Client: A lone histidine stands out on the helix bordering this site. The target is an HNH endonuclease domain-containing protein from Enterobacterales, and the binder is a 78-residue minibinder.

Target sequence: MLQNVDVVKMDYVRRSTADRNLLRKEFDNGVRKKFLKDIANNPEVVKRLDAFDRSVLAKGVVPDGYQVHHKLPLDDSGNNSFDNLVLISTRPEHAAFTTTQKHITKNLTPTGTNIVLWPKPQGIIYP

Starting binder: MERRYRLRFSTRRENASALGIVLTLLIEENAEAYKLDLVYDEEDPGRAIIEVEFTSDDDPSVIERLRERIEREIEKVD

Predicted complex (target, then binder):
Amino acid sequence: MLQNVDVVKMDYVRRSTADRNLLRKEFDNGVRKKFLKDIANNPEVVKRLDAFDRSVLAKGVVPDGYQVHHKLPLDDSGNNSFDNLVLISTRPEHAAFTTTQKHITKNLTPTGTNIVLWPKPQGIIYP
Amino acid sequence: MERRYRLRFSTRRENASALGIVLTLLIEENAEAYKLDLVYDEEDPGRAIIEVEFTSDDDPSVIERLRERIEREIEKVD
């Protein structure tokens, strides 16, 4: 169930495969772990997660039932700053965002500007 | 004159493609969406309600035609 989803208007311009892969590698090899450790004691996380899941975060590991999601996608304009990352519940929220985002992007033109309305979760933990 | 609109659509509760349809058609009509909700329908367990809030300079009659178009496209995948 998706509530209070922000919608942003943006110019979707596909990043080169090389640049996307470098950003993905950076995320997988370090940034995800640093983000998880950074948020472990954040008040919004403390309100949502129990002590066990917070201890998992403090080790830089994603708790069961969650994923780290890029608010703006690495495929176009997103980056690995913590402001562009959110710890999101895998079901139903992350699955719904992913399906919606795939629908938005599947018919974009290969050339020129693709202005889209992009749904993005708010905050550092969603919902 | 810029007006605020709120539209509601019914779909199957697992049909996240309907969210994409709503956003794709709103941007084709140059609407400025800013908030989206998907809430399960308590009175019909297999369905969910999509609510979108947006602004547009278009007259209400243009927005009603847009609503009908979105509804038809959702029905195609529902």

How do they meet?

Consultant: The binder's second strand pairs with the target's N-terminal stretch, from L2 to V7. Its first helix lies against the target's helix around T100 and H103, and against a hydrophobic patch of V7, L117 and P119. All structures and outcomes here come from comparing computed models, not from measurements. Each design is judged against the baseline, the best design so far.

Client: First come S17->E and L38->F. Binder S17 grazes target T99 and H103, while L38 makes a backbone hydrogen bond with target L2. Do these swaps loosen the binder's hold?

Consultant: Yes, the predicted hold is far weaker. No reliable bound arrangement emerges, and this pair alone cannot show which swap is responsible.

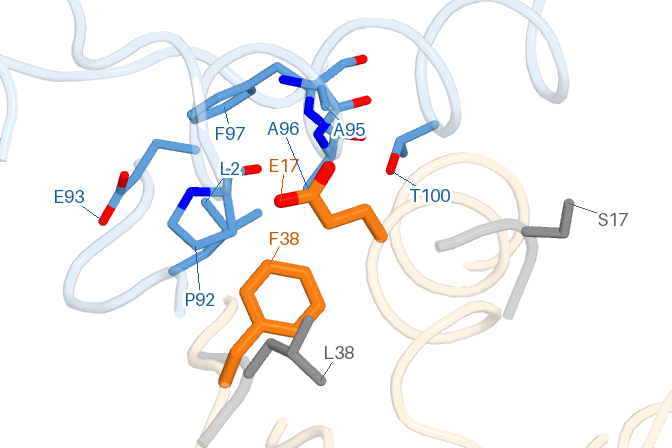
L38->F and S17->E are overlaid on the earlier pose near target L2, A96 and T100, with old side chains gray, new ones orange and target residues blue. In every panel, a dashed line is a polar contact in that particular model; the text goes by what most predictions agree on, which may be fewer bonds.

Client: Take S17->E alone, on the helix beside target T99 and H103. Is it worse at binding the target than the baseline?

Consultant: Yes, it is predicted to be far worse, again without a dependable pose. Glutamate suffices to upset the starting design, perhaps through its length or charge.

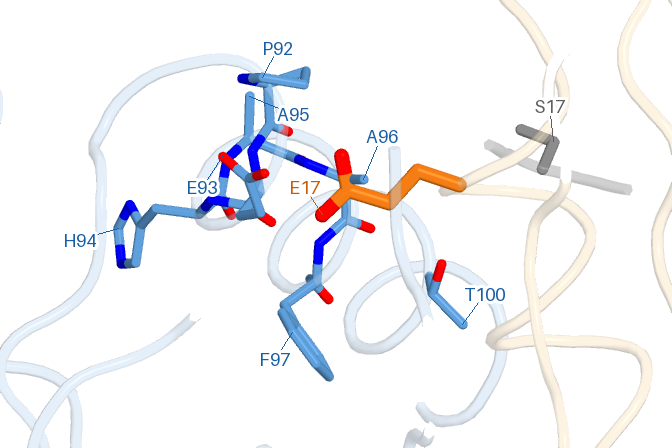
S17->E is laid onto the earlier pose near target E93, A96 and T100.

Client: Binder Y34 pairs its backbone with target V7. Is Y34->E worse at binding?

Consultant: No, the predictions are comparable, so the baseline stays. Glutamate keeps that backbone hydrogen bond, suggesting the ring is dispensable.

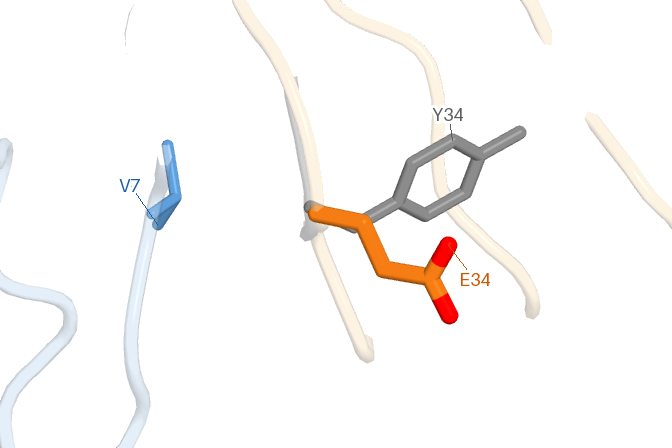
Y34->E is shown beside target V7.

Client: Next are L23->M and Y34->N. On the binder's helix, L23 rests against target V7, L117 and P119, while Y34 pairs with V7. Is this a better binder?

Consultant: No, it is modelled as a poorer one. Methionine reaches target I104 but leaves P119, and asparagine loses the backbone bond to V7. Binder L26 now meets target L117, while binder A16 loses its contacts with A96 and T100. Either altered helix packing or weaker strand pairing could be the cause.

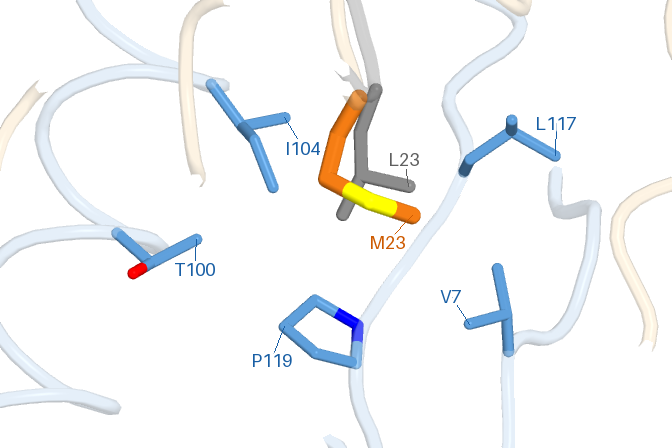
L23->M is shown among target V7, I104, L117 and P119.

Client: Binder A16 sits against target A96 and T99, its backbone hydrogen-bonded to T100. Does A16->S improve binding?

Consultant: No, it is roughly neutral in the prediction and is not kept. Serine only brushes T99, while binder L23 and Y34 gain hydrophobic contacts that may compensate.

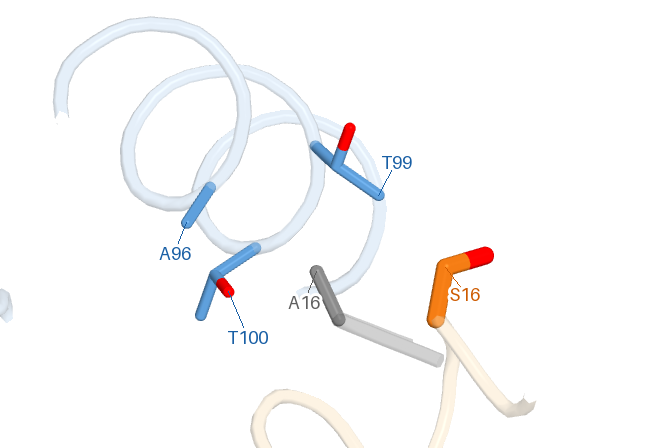
A16->S is shown with target A96, T99 and T100.

Client: Now I27->Y with K35->D. Binder I27, on the helix, touches target K9, I115, V116 and L117; K35, on the strand, touches and hydrogen-bonds to target N4. Is binding increased, decreased or unchanged?

Consultant: Greatly decreased, the prediction says, with no trustworthy pose. Tyrosine may crowd the target's strands, or the charge reversal may be unfavorable near target D6. The two cannot be separated here.

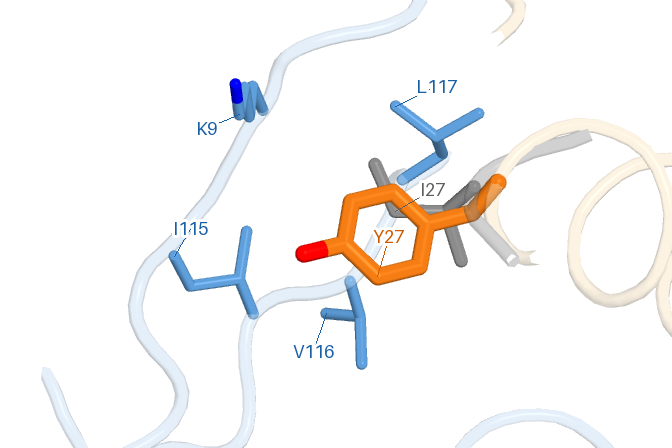
I27->Y is shown with target K9, I115, V116 and L117.

Client: Does I27->A, at that same contact with target K9 and I115 to L117, reduce the hold?

Consultant: No, the predicted hold becomes firmer, and this is the new baseline. Alanine touches only L117, binder L23 gains target I104, and binder A16 loses its bond to T100. A smaller side chain probably lets the helix settle better on the hydrophobic patch, despite touching less itself.

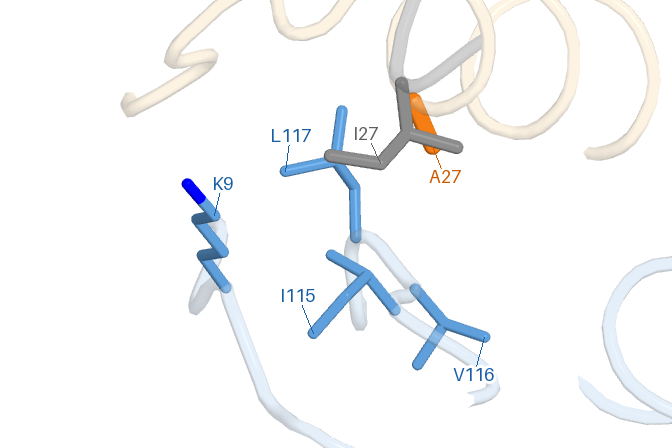
I27->A is shown against target K9, I115, V116 and L117.

Client: Binder D37 lies against target Q3 and hydrogen-bonds to the backbone of N4. Is D37->F worse at binding the target than this baseline?

Consultant: Yes, predicted binding is worse. Phenylalanine still touches Q3, but its ring cannot make that hydrogen bond. The loss seems to outweigh a new salt bridge between binder K35 and target D6.

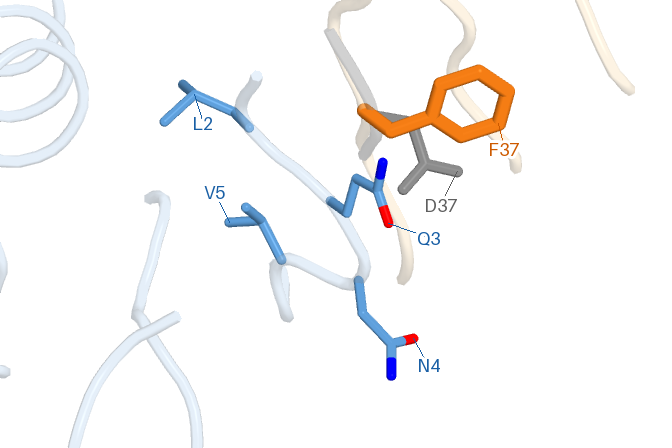
D37->F is shown alongside target L2, Q3, N4 and V5.

Client: Back at binder Y34, the backbone partner of target V7, is Y34->W worse at binding?

Consultant: No, the two are modelled as comparable, and tyrosine stays. The pairing survives, binder A16 regains its bond to target T100, and binder A33 loses target L117. As with glutamate, the backbone appears to be what counts.

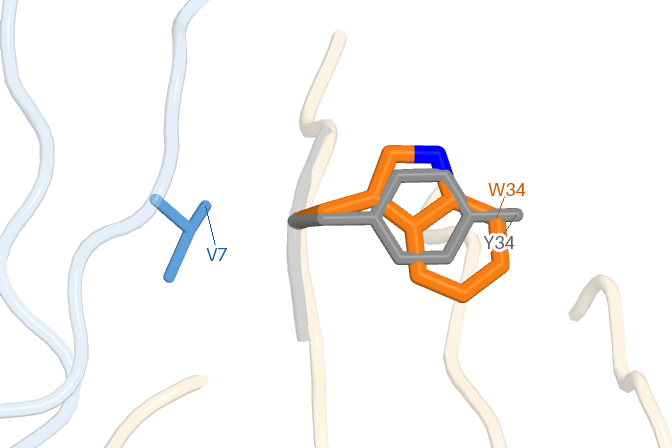
Y34->W is shown next to target V7.

Client: L26, on the binder's helix, only skims target L117. Does L26->Y make a better binder?

Consultant: No, a far poorer one is predicted, with no convincing placement on the target. The ring may be too bulky here, though there are no contacts to confirm that.

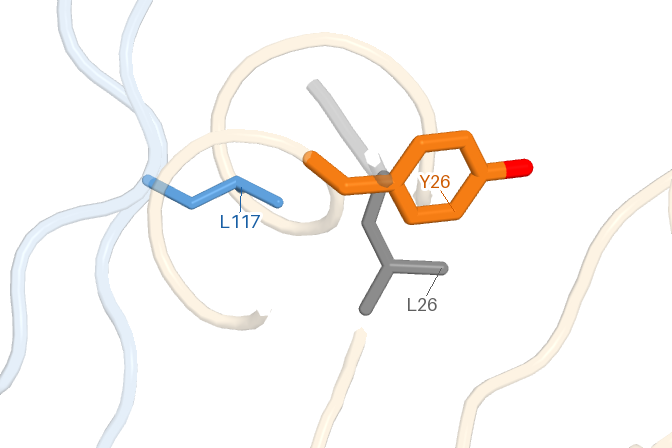
L26->Y is superimposed on the earlier pose beside target L117.

Client: Binder L38 now touches target M1 as well as pairing with L2. Does L38->F alone improve binding?

Consultant: Yes, predicted binding improves, and F38 joins A27 in the baseline. It keeps both contacts and adds a backbone hydrogen bond with M1, while binder A16 regains its bond to target T100. An aromatic ring against methionine plausibly steadies this end of the strand pair. In the first design, S17->E would probably have masked any benefit.

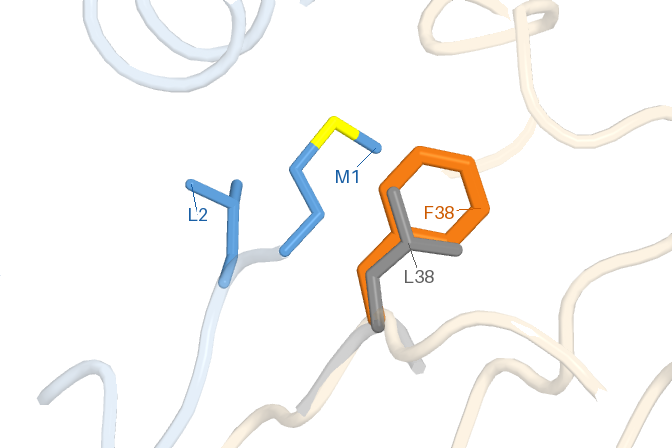
L38->F is shown with target M1 and L2.

Client: Binder L23 now nestles among target V7, I104, L117 and P119. How would you classify the effect of L23->Y on binding?

Consultant: Sharply decreased, by the prediction, and the pose becomes uncertain. This greasy patch likely suits leucine better than a large ring with a polar tip.

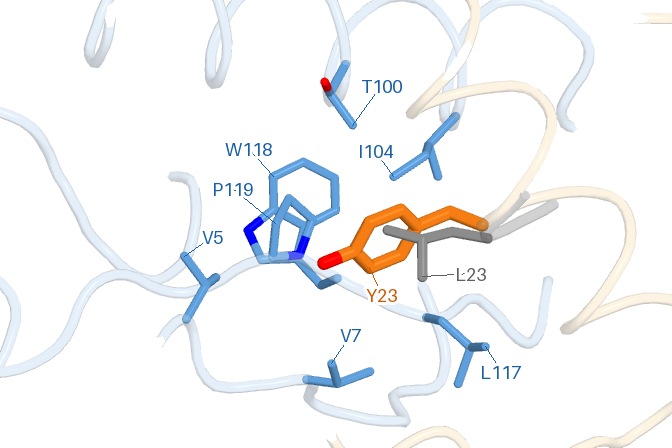
L23->Y is shown amid target V7, I104, L117 and P119.

Client: Consider F38->M with V39->R. Binder F38 rests on target M1 and pairs with M1 and L2, while V39 touches target Q3. Do they weaken the hold?

Consultant: No, the computed hold is about the same, so the baseline stands. Methionine preserves the contacts at 38, and arginine merely grazes M1. Packing against Q3 looks dispensable.

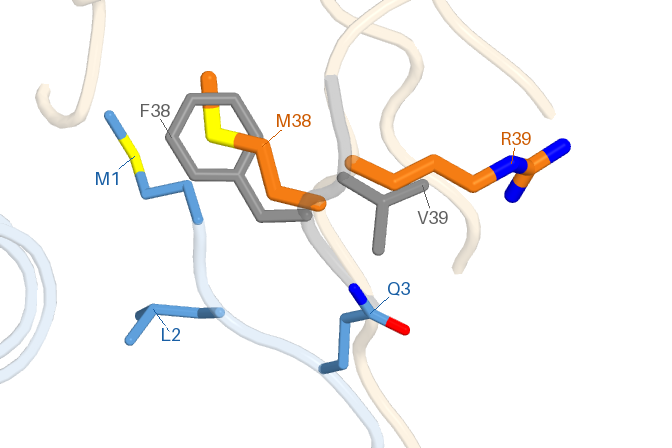
F38->M and V39->R are shown with target M1, L2 and Q3.

Client: Now L23->Y, in the hydrophobic patch, comes with L36->F, where the binder's backbone pairs with target V5. Is this design worse at binding the target?

Consultant: Yes, far worse in the prediction, with no settled pose. Tyrosine alone already does that, so this says little about L36->F.

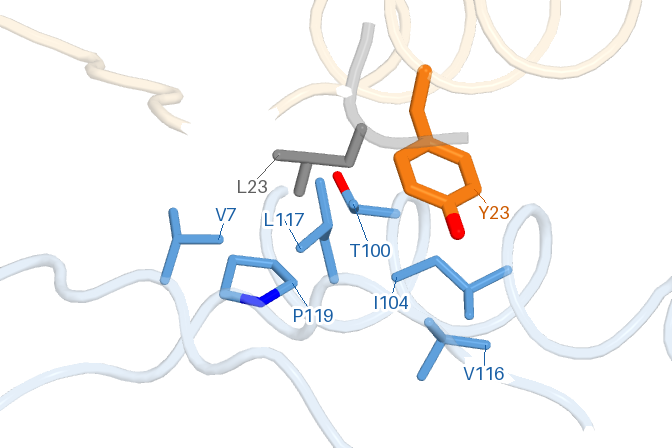
L23->Y is shown near target V7, I104, V116 and L117.

Client: What about F38->I, replacing the ring that lies on target M1? Is it worse at binding?

Consultant: Yes, it is expected to be much worse. Isoleucine keeps the backbone bond to target L2 and packs there, but abandons M1. Binder A16 also loses target A96 and T100. Unlike leucine, phenylalanine and methionine, isoleucine branches right beside the backbone, which may steer it away from M1.

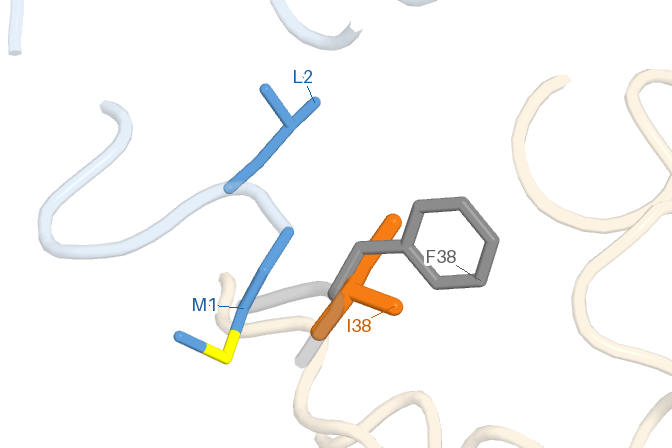
F38->I is shown beside target M1 and L2.

Client: Next, L23->Y comes with A33->Q. Binder A33, on the strand, shares target V7 and L117 with L23. Is this a better binder than the baseline?

Consultant: No, it is predicted to be far poorer. Tyrosine keeps leucine's partners and adds target T100 and W118, but glutamate finds no lasting contact. Despite some new packing by binder A27 and Y34, the salt bridge from binder E32 to target K9 and the backbone bond from Y34 to V7 both disappear. The added bulk may pry the strands apart, though glutamate's share is unclear.

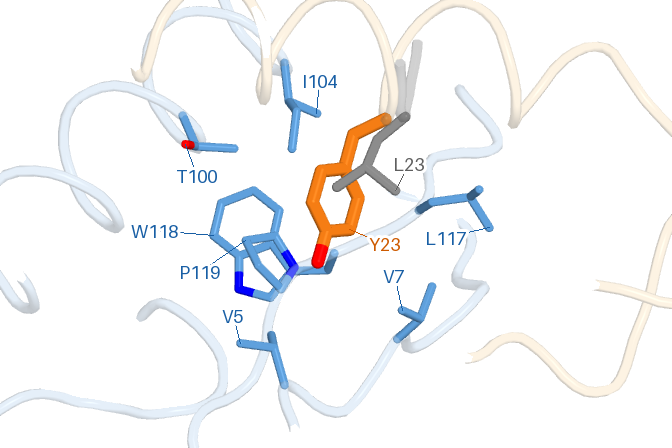
L23->Y is shown with target V7, T100, I104, L117 and W118.

Client: Here S17->E comes with D37->N. Binder S17 still only brushes target T99 and H103, and D37 hydrogen-bonds to the backbone of target N4. Does the pair improve binding?

Consultant: Yes, binding is predicted to improve, and both swaps enter the baseline. Glutamate lies against target H103, hydrogen-bonds to it and forms a salt bridge with K106. Asparagine retains the bond to N4. The glutamate contacts are an appealing explanation, yet the same swap badly hurts the starting design. A27, F38 or N37 may let it fit, and neither new swap can take sole credit.

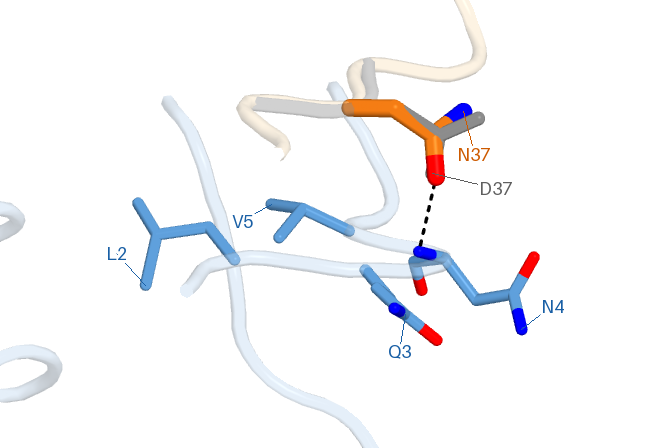
D37->N is shown along target L2, Q3, N4 and V5.

Client: Binder I21, a helical turn further on, also leans on target H103. Does I21->V leave binding increased, decreased or unchanged?

Consultant: Essentially unchanged in the model, so isoleucine stays. The shorter valine hardly reaches H103, suggesting this contact matters little, at least with E17 present.

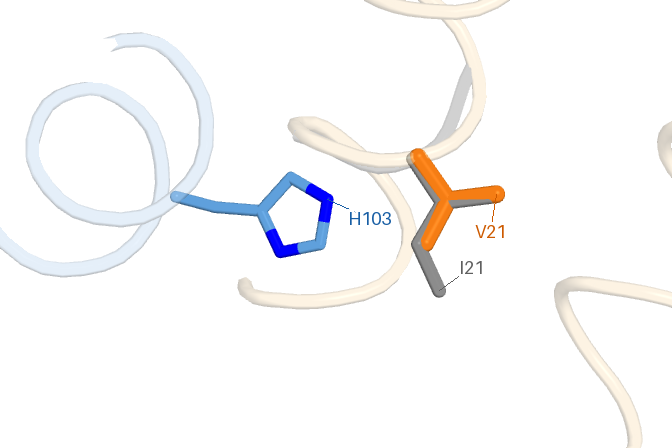
I21->V is shown next to target H103.

Client: On this baseline, binder F38 touches target M1 and pairs with L2, while V39 skims M1 to Q3. Do F38->M and V39->R reduce the hold here?

Consultant: No, the predicted hold is much the same, and neither is adopted. Methionine keeps those contacts and adds a backbone bond to M1, arginine only brushes M1, and binder K35 gains a hydrogen bond to target N4. The extra bonds bring no evident benefit.

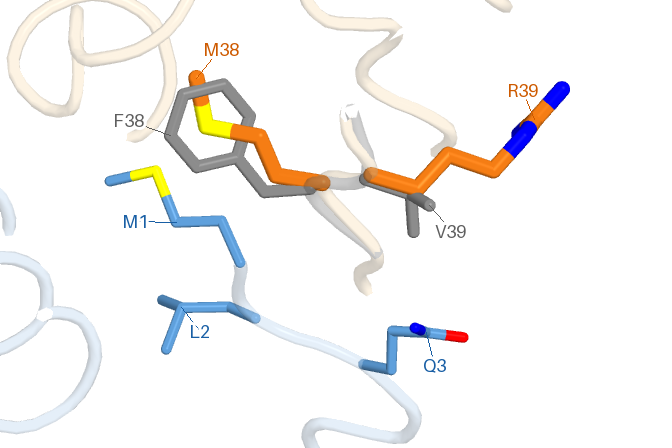
F38->M and V39->R are shown near target M1, L2 and Q3.

Client: Which design is best overall?

Consultant: The one carrying I27->A, L38->F, S17->E and D37->N. It is predicted to bind far better than the start, with a confidently modelled interface.

Final binder: MERRYRLRFSTRRENAEALGIVLTLLAEENAEAYKLNFVYDEEDPGRAIIEVEFTSDDDPSVIERLRERIEREIEKVD

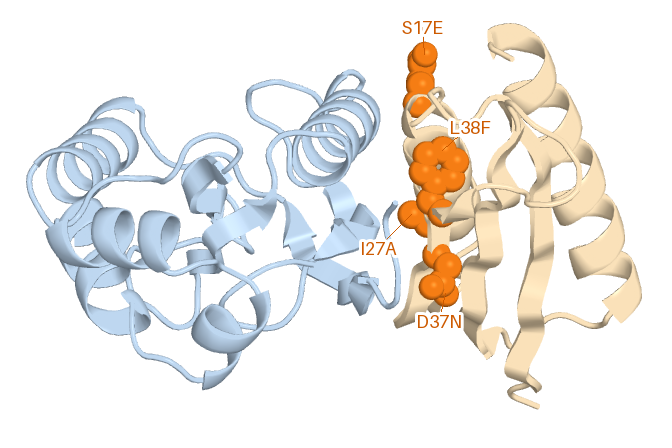
The whole final complex shows the target in pale blue and the binder in pale orange, with side chains that differ from the start as orange spheres.

Client: So what does this target want from a binder?

Consultant: The predictions favor a strand whose backbone at 34, 36 and 38 pairs with target V7, V5 and L2. Binder position 34 accepts varied side chains provided that pairing holds. Position 37 favors a small polar group that bonds to the backbone of target N4, and 38 favors phenylalanine or methionine against target M1. The best design also keeps a small A33 and the salt bridge from E32 to target K9.

On the binder's helix, they favor leucine at 23 against target V7, I104, L117 and P119, with alanine at 27. Glutamate at 17 can engage target H103 and K106, but is supported only alongside the other retained swaps. They argue against tyrosine at binder positions 23 and 26, and possibly 27, and against phenylalanine at 37 and isoleucine at 38.